# Editing a nanobody against 6-phospho-beta-glucosidase

The target is 6-phospho-beta-glucosidase from Enterobacteriaceae, possibly just one domain of it.

Target sequence: MSQKLKVVTIGGGSSYTPELLEGFIKRYHELPVSELWLVDVEGGKAKLDIIFDLCQRMIDNAGVPMKLYKTLDRREALKDADFVTTQLRVGHYPRANWMNVFH

Starting nanobody, numbered sequentially: QVQLQESGGGLVQAGGSLRLSCAGSGRTDSIFLVAWFRQAPGKEREFVSSINWNNGRKVYRDSVKGRFTIARDNAANAVYLQMNSLKPEDTAVYYCAAVDLDTADFYWGQGTQVTVSS

Predicted structure:
Amino acid sequence: MSQKLKVVTIGGGSSYTPELLEGFIKRYHELPVSELWLVDVEGGKAKLDIIFDLCQRMIDNAGVPMKLYKTLDRREALKDADFVTTQLRVGHYPRANWMNVFH
Amino acid sequence: QVQLQESGGGLVQAGGSLRLSCAGSGRTDSIFLVAWFRQAPGKEREFVSSINWNNGRKVYRDSVKGRFTIARDNAANAVYLQMNSLKPEDTAVYYCAAVDLDTADFYWGQGTQVTVSS
């Protein structure tokens, strides 16, 4: 039975999220992410929905067995995560705390 | 606020072993995910291993699987990285990082040097 890896991306409604996802897709054979959770706040919901739809198309086109989720419930998404990334927009620079380790 | 302190680094011959410790202090009751990273001179910081407190799951970088073991010491509020069969390629500064479940804040230690001589 394959181990499932769960990644949670805080601030997942970021326009930077598709680039992050490309990194996970490229490295799928090295680090198989089976669940990717995009988390944002209520004020970011409209952009989260748009980014989610784009990312779902990217996953479908790549053909990797990755399930994509979106939520506004940060704690529930985080509790069983294997990896966490964050895309906080402080000073216009995203903080991708786990991202560098996947590129 | 959480403070992390790594210890246990040093100079070791290839094939030897070291045990790193990451001790947490401050408001650590919501910390749920702890990881080790390393950075060699001129290279980007890379993931080594992680452990999730809630489900006990451990993840290892492929190049360290079978040689390194991550473990939690609940009594000491610490996480260890047991490093066996060390290779010169393992030479790096090793950092621990922790994630708070309530805030999603990340915390980093200052690092501990590991040097493996051939």

All structures and binding effects here were computed, not measured.

## Around target F83 and W98

The interaction of the F32E, S50I and V59L variant was predicted to be far weaker than that of the starting design, the first running best. Binder F32 had rested against target L78 and K79, S50 had grazed target D82, and V59 had met target L5, D82 and F83. The variant could not be placed reliably, leaving the cause open.

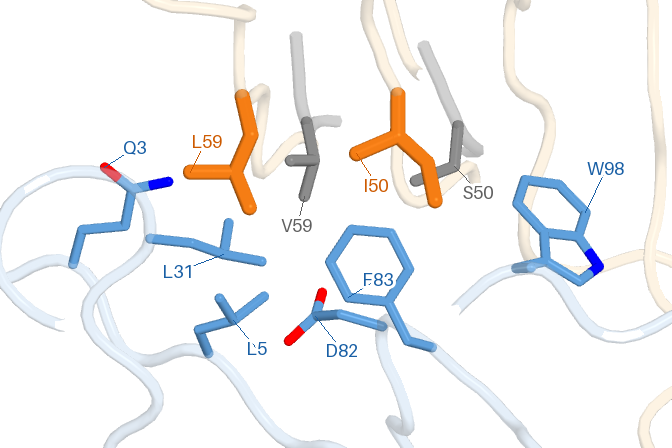
Binder V59L and S50I near target L5, D82, F83 and W98, with old side chains gray, new ones orange and target residues blue. The close-ups each come from a single predicted structure, whose polar contacts are dashed; the description keeps to bonds found in a majority of the models.

With S50T, K58T and F106E, the binder plainly ranked above the running best in predicted binding. Binder T50 reached target F83 and W98, plausibly through its added methyl group. T58 made a backbone hydrogen bond to target Q3, which K58 had only brushed. E106 gave up F106's contact with target V84 but stayed against W98 and hydrogen-bonded to it. Credit could not be divided, and all three edits were carried forward.

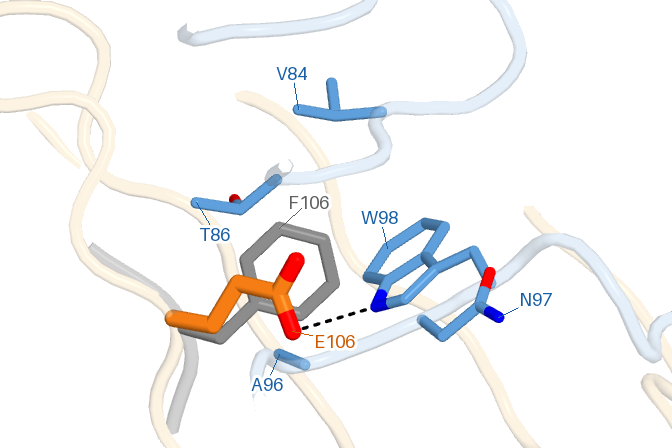
Binder F106E near target V84, N97 and W98.

L33F, A35D and L101Y were expected to lower affinity sharply, and no dependable pose emerged. Binder L33 and A35 had both touched target W98, while L101 lay along target R75, L78 and K79. Burying an aspartate beside tryptophan may have been costly, as may the added rings.

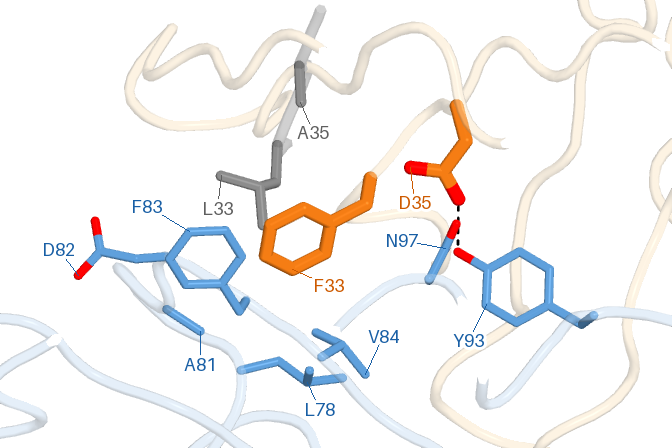
Binder L33F and A35D near target A81, D82, F83 and V84.

Modelled binding strength for the F32W, L33W and N54Q variant seemed far lower than for the running best. Its placement was uncertain. The tryptophans may have crowded target L78 and F83, and glutamine may have overshot binder N54's hydrogen bond to the target K79 backbone.

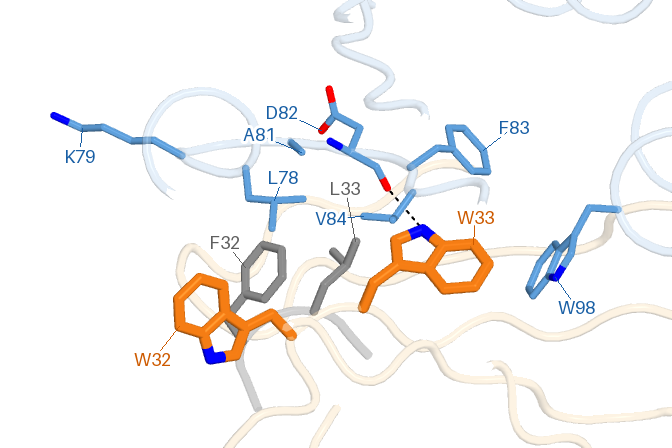
Binder L33W and F32W near target L78, K79, F83 and W98.

## The CDR2 edge and CDR3 contacts

F32K, R57Y and V59I were a large predicted loss for binding. The pose shifted, and binder K32 found no lasting partner. Binder Y57 traded R57's salt bridge to target D82 and hydrogen bond to the K4 backbone for contacts with target L5, L31 and F83; I59 met target L31, F83 and V101. Binder N52 lost its bond to the target K79 backbone. New bonds from binder N52 and N55 to target D82, and from binder D62 to target R27, apparently did not compensate.

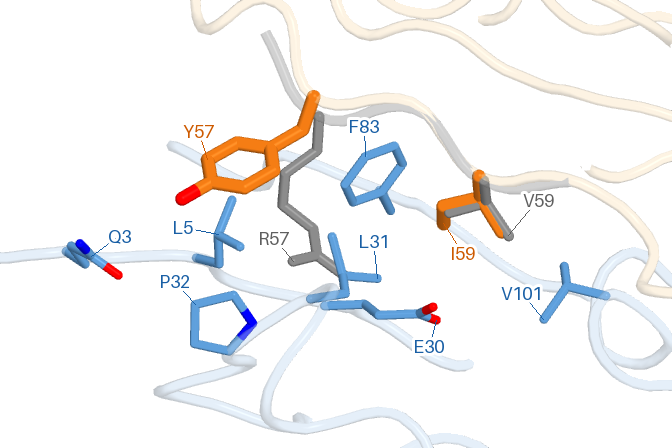
Binder R57Y and V59I near target L5, L31, F83 and V101, with the old binder laid onto the new pose.

Edited by L33R, N54E and L101M, the binder was predicted to bind much less strongly than the running best, and had no credible pose. Arginine brought charge to binder L33's largely nonpolar site by target F83 and W98. Glutamate, unlike N54, normally cannot donate a hydrogen bond to a backbone carbonyl.

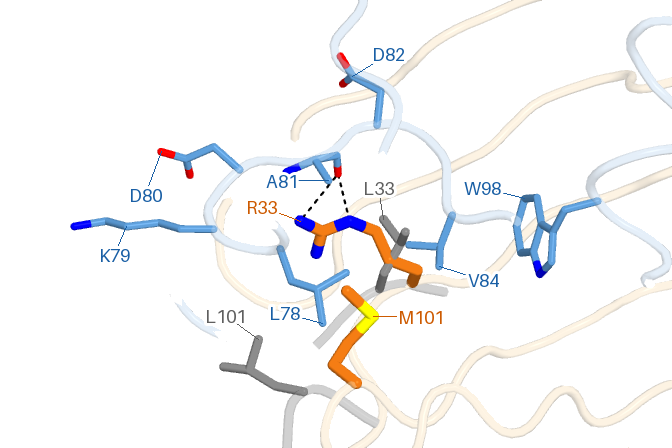
Binder L33R and L101M near target L78, K79, V84 and W98.

The modelled interaction of the L33I, T50I and A104L variant lost much strength against the running best, and its geometry stayed unresolved. Binder L33 and T50 had shared target F83 and W98, and A104 had touched target I10 and R74. The new side chains were all hydrophobic, so shape may have been the obstacle.

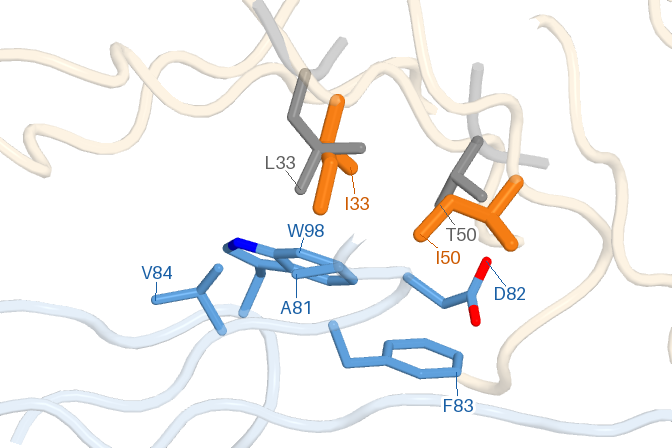
Binder L33I and T50I near target F83, V84 and W98.

With N54Y, T58M and A104Y, the binder likely ranked far below the running best in predicted affinity. No trustworthy complex resulted. Tyrosines replaced the binder's amide at target K79 and its small methyl group by target I10, perhaps overfilling those sites.

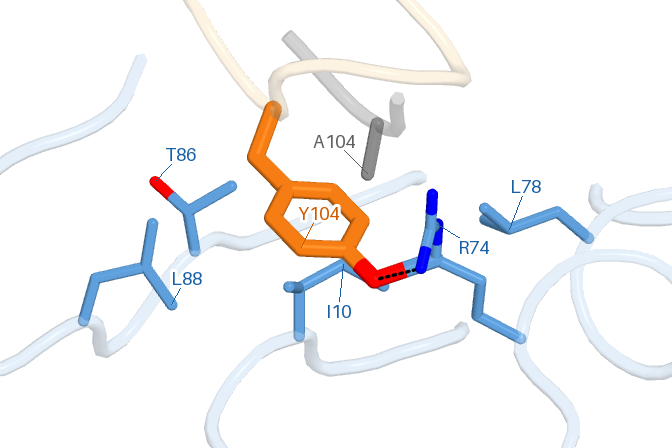
Binder A104Y near target I10, R74 and L78.

F32Q, N52G and R57S were expected to reduce affinity greatly, and left the pose in doubt. Glycine removed the binder amide that had bonded to the backbone of target K79 and A81, while serine could not reproduce R57's salt bridge to target D82. Either may have loosened CDR2.

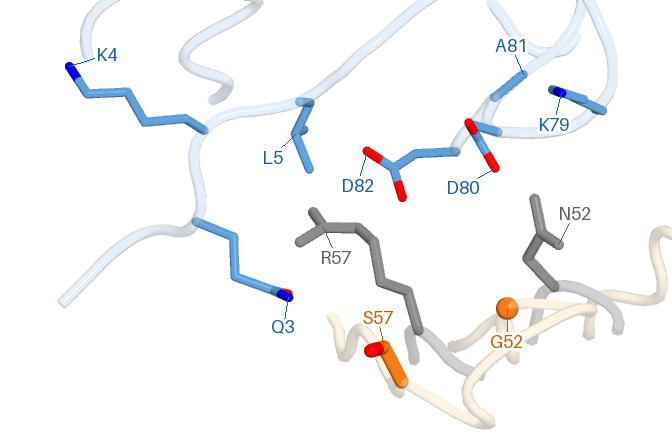
Binder R57S and N52G near target K4, K79, A81 and D82, with the variant laid onto the earlier pose.

Computed binding strength for the T50S, L101E and E106Y variant was far below that of the running best, without a reliable structure. The edits removed binder T50's methyl group, put a charge by target L78, and replaced the glutamate bonded to target W98. Their separate effects were unknown.

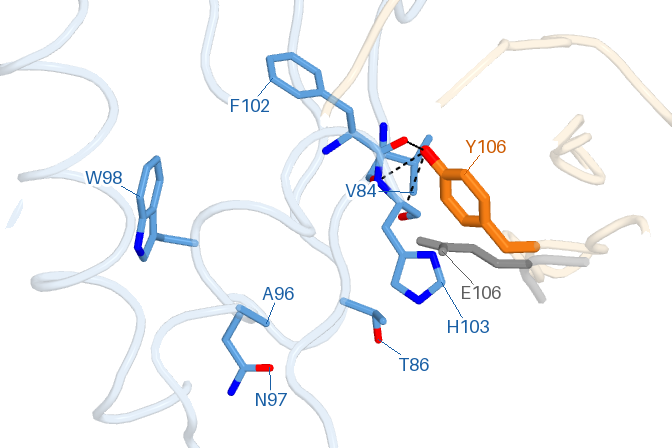
Binder E106Y near target V84, N97 and W98.

## Along target R75 to D82

T50S, N55S and L101I were a plain predicted loss for binding. Binder S50 only skimmed target D82, giving up T50's contacts with F83 and W98, and S55 lost N55's hydrogen bond to target D80. Binder I101 kept leucine's partners, target R75, L78 and K79. Binder N54 gained a bond to target D80, but L33 left target F83 and V99 left target V84. The serines therefore seemed the likelier cause.

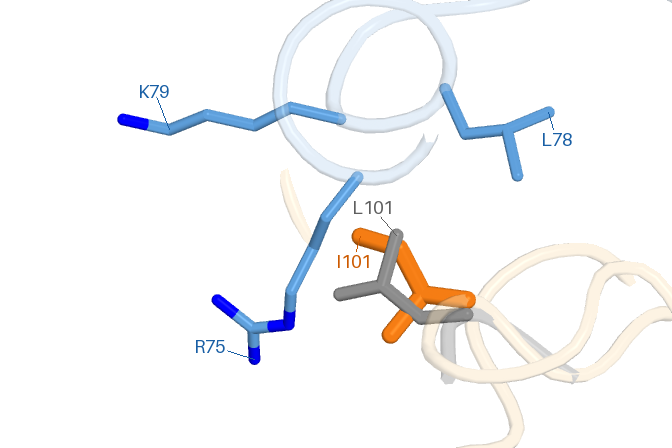
Binder L101I near target R75, L78 and K79.

Given F32W, N54I and R57K, the binder was expected to bind far less strongly than the running best, and could not be positioned with confidence. Isoleucine lacked binder N54's amide for the target K79 backbone. Lysine kept R57's charge but perhaps could not span target K4 and D82.

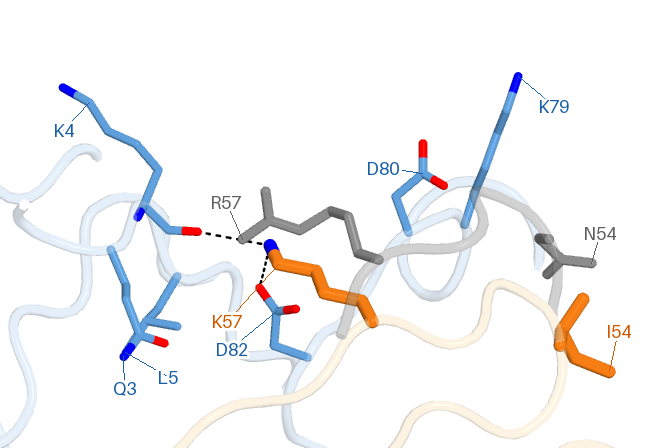
Binder R57K and N54I near target K4, K79 and D82.

The predicted interaction of the F32V, W53L and L101I variant plainly gained strength over the running best. Binder V32 kept target K79 but released L78, I101 retained target R75, L78 and K79, and position 53 had no stable contact before or after. Binder N54 added a hydrogen bond to target D80, but that had also appeared in the T50S, N55S and L101I variant, so the contacts did not fully explain the gain. All three edits were carried forward.

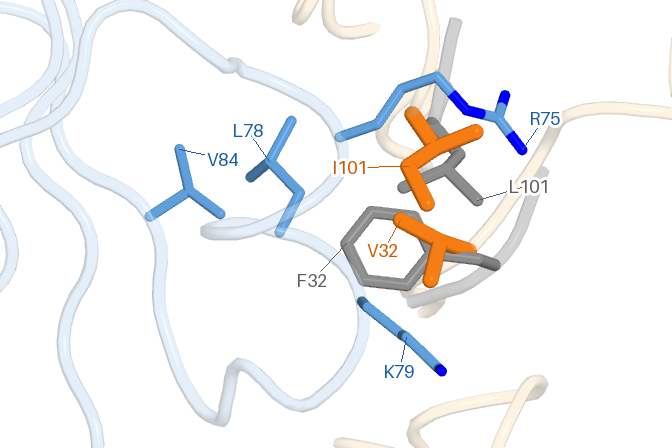
Binder L101I and F32V near target R75, L78 and K79.

With N52E, T58G and D102Q, the binder fell far below the new running best in predicted binding, and its pose was undetermined. Glutamate put negative charge where binder N52 had lain against target D80, possibly causing repulsion. Glutamine removed the charge behind binder D102's salt bridge to target R75.

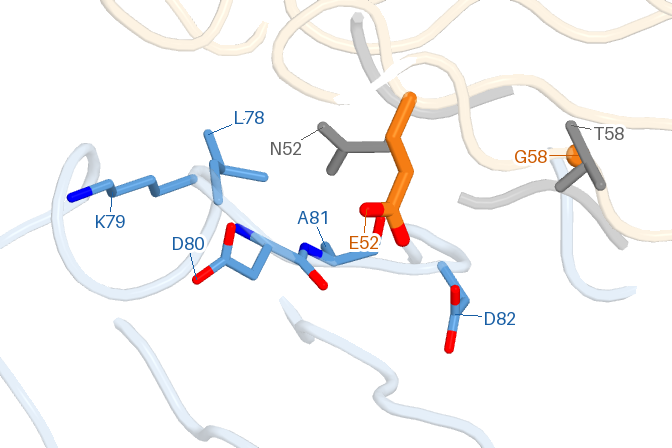
Binder N52E and T58G near target K79, D80 and A81, with the variant laid onto the earlier pose.

## Target D80 and the neighbouring nonpolar surface

T50I, N55Q and A104V were expected to lower affinity steeply, and gave no convincing complex. Each enlarged a binder side chain already in contact: T50 with target F83, N55 with target D80, and A104 with target I10. These sites may have had little spare room.

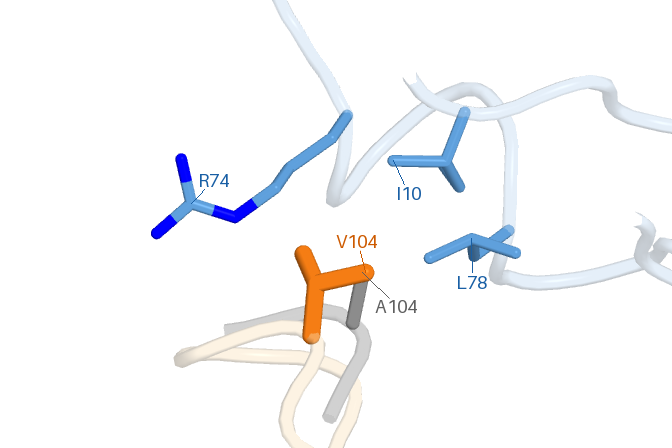
Binder A104V near target I10, R74 and L78.

Predicted binding strength for the V34L, N55H and A98L variant seemed far lower than for the running best, with placement again uncertain. Histidine replaced the binder amide bonded to target D80. Binder V34 and A98 had made little or no target contact, so enlarging them may have disturbed the nanobody's own packing.

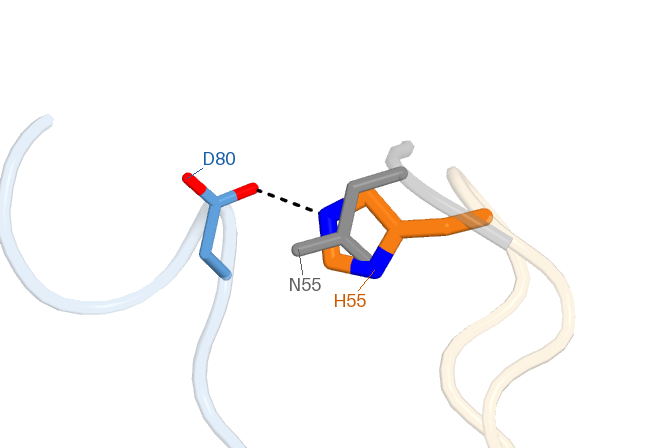
Binder N55H near target D80.

L33E, N55G and D102H were a large computed loss for binding, and yielded no dependable pose. Binder L33 had nestled against target A81, V84 and W98, probably a poor environment for a carboxylate. The other edits removed the side chains that had paired with target D80 and R75.

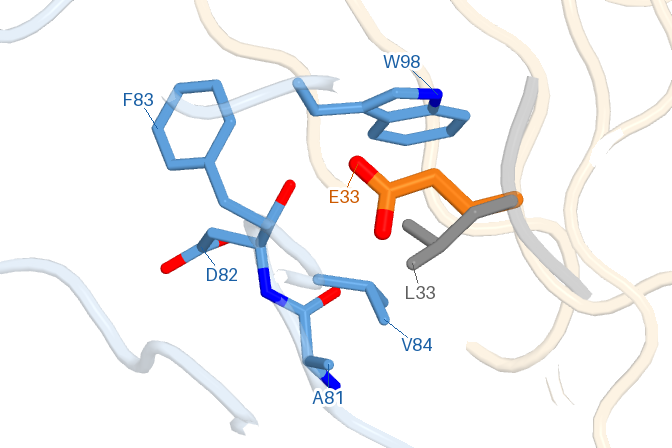
Binder L33E near target A81, V84 and W98, with the variant laid onto the earlier pose.

Edited by L33F, N52L and T58N, the binder was predicted to bind much less strongly than the running best, and its orientation was unclear. Leucine could not make binder N52's hydrogen bonds to the backbone of target K79 and A81, and phenylalanine may have crowded target W98.

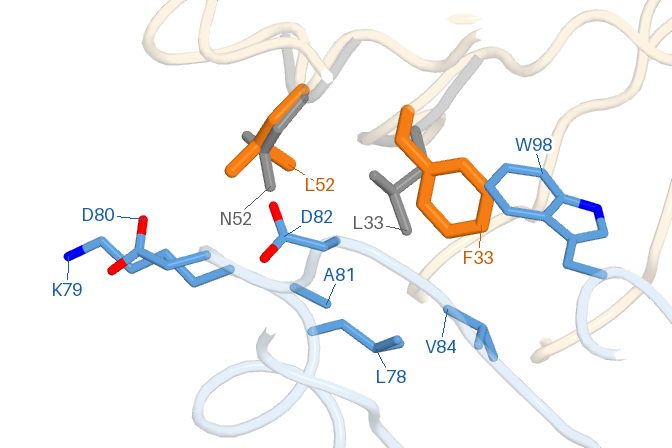
Binder L33F and N52L near target K79, A81, V84 and W98, with the variant laid onto the earlier pose.

## The interface as a whole

The best design carried F32V, S50T, W53L, K58T, L101I and F106E. Its predicted binding was far better than that of the start, and its interface was modelled with confidence.

Final sequence: QVQLQESGGGLVQAGGSLRLSCAGSGRTDSIVLVAWFRQAPGKEREFVSTINLNNGRTVYRDSVKGRFTIARDNAANAVYLQMNSLKPEDTAVYYCAAVDIDTADEYWGQGTQVTVSS

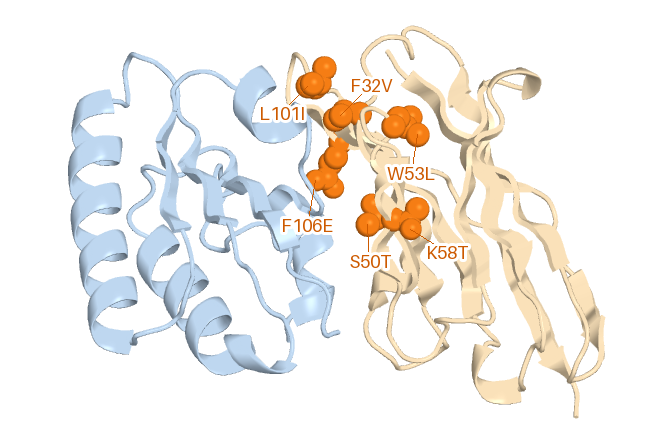
The whole final complex, with the target pale blue, the binder pale orange and the changed side chains as orange spheres.

The predictions favored modestly sized hydrophobic contacts bordered by specific polar bonds. Binder L33, A35, F37, A97 and V99 surrounded target W98, while F47, T50 and V59 covered target F83. Binder V32 met target K79, I101 lay along target R75, L78 and K79, and the small A104 touched target I10.

At the polar edge, they favored asparagines at binder 52, 54 and 55 for the K79–A81 stretch of target backbone and for D80. Binder R57 paired with target D82, D102 with target R75, and T58 bonded to target Q3 through backbone. Binder E106 ended up hydrogen-bonded to target N97 rather than W98.

Because edits always came in groups, the warnings apply to combinations rather than single residues. The predictions disfavored every set that replaced binder L33, N52, N54, N55, R57 or D102, enlarged A104, put isoleucine at 50, or placed charge at 32, 35 or 101. They favored keeping that polar network intact and adjusting the nearby nonpolar contacts without adding much bulk.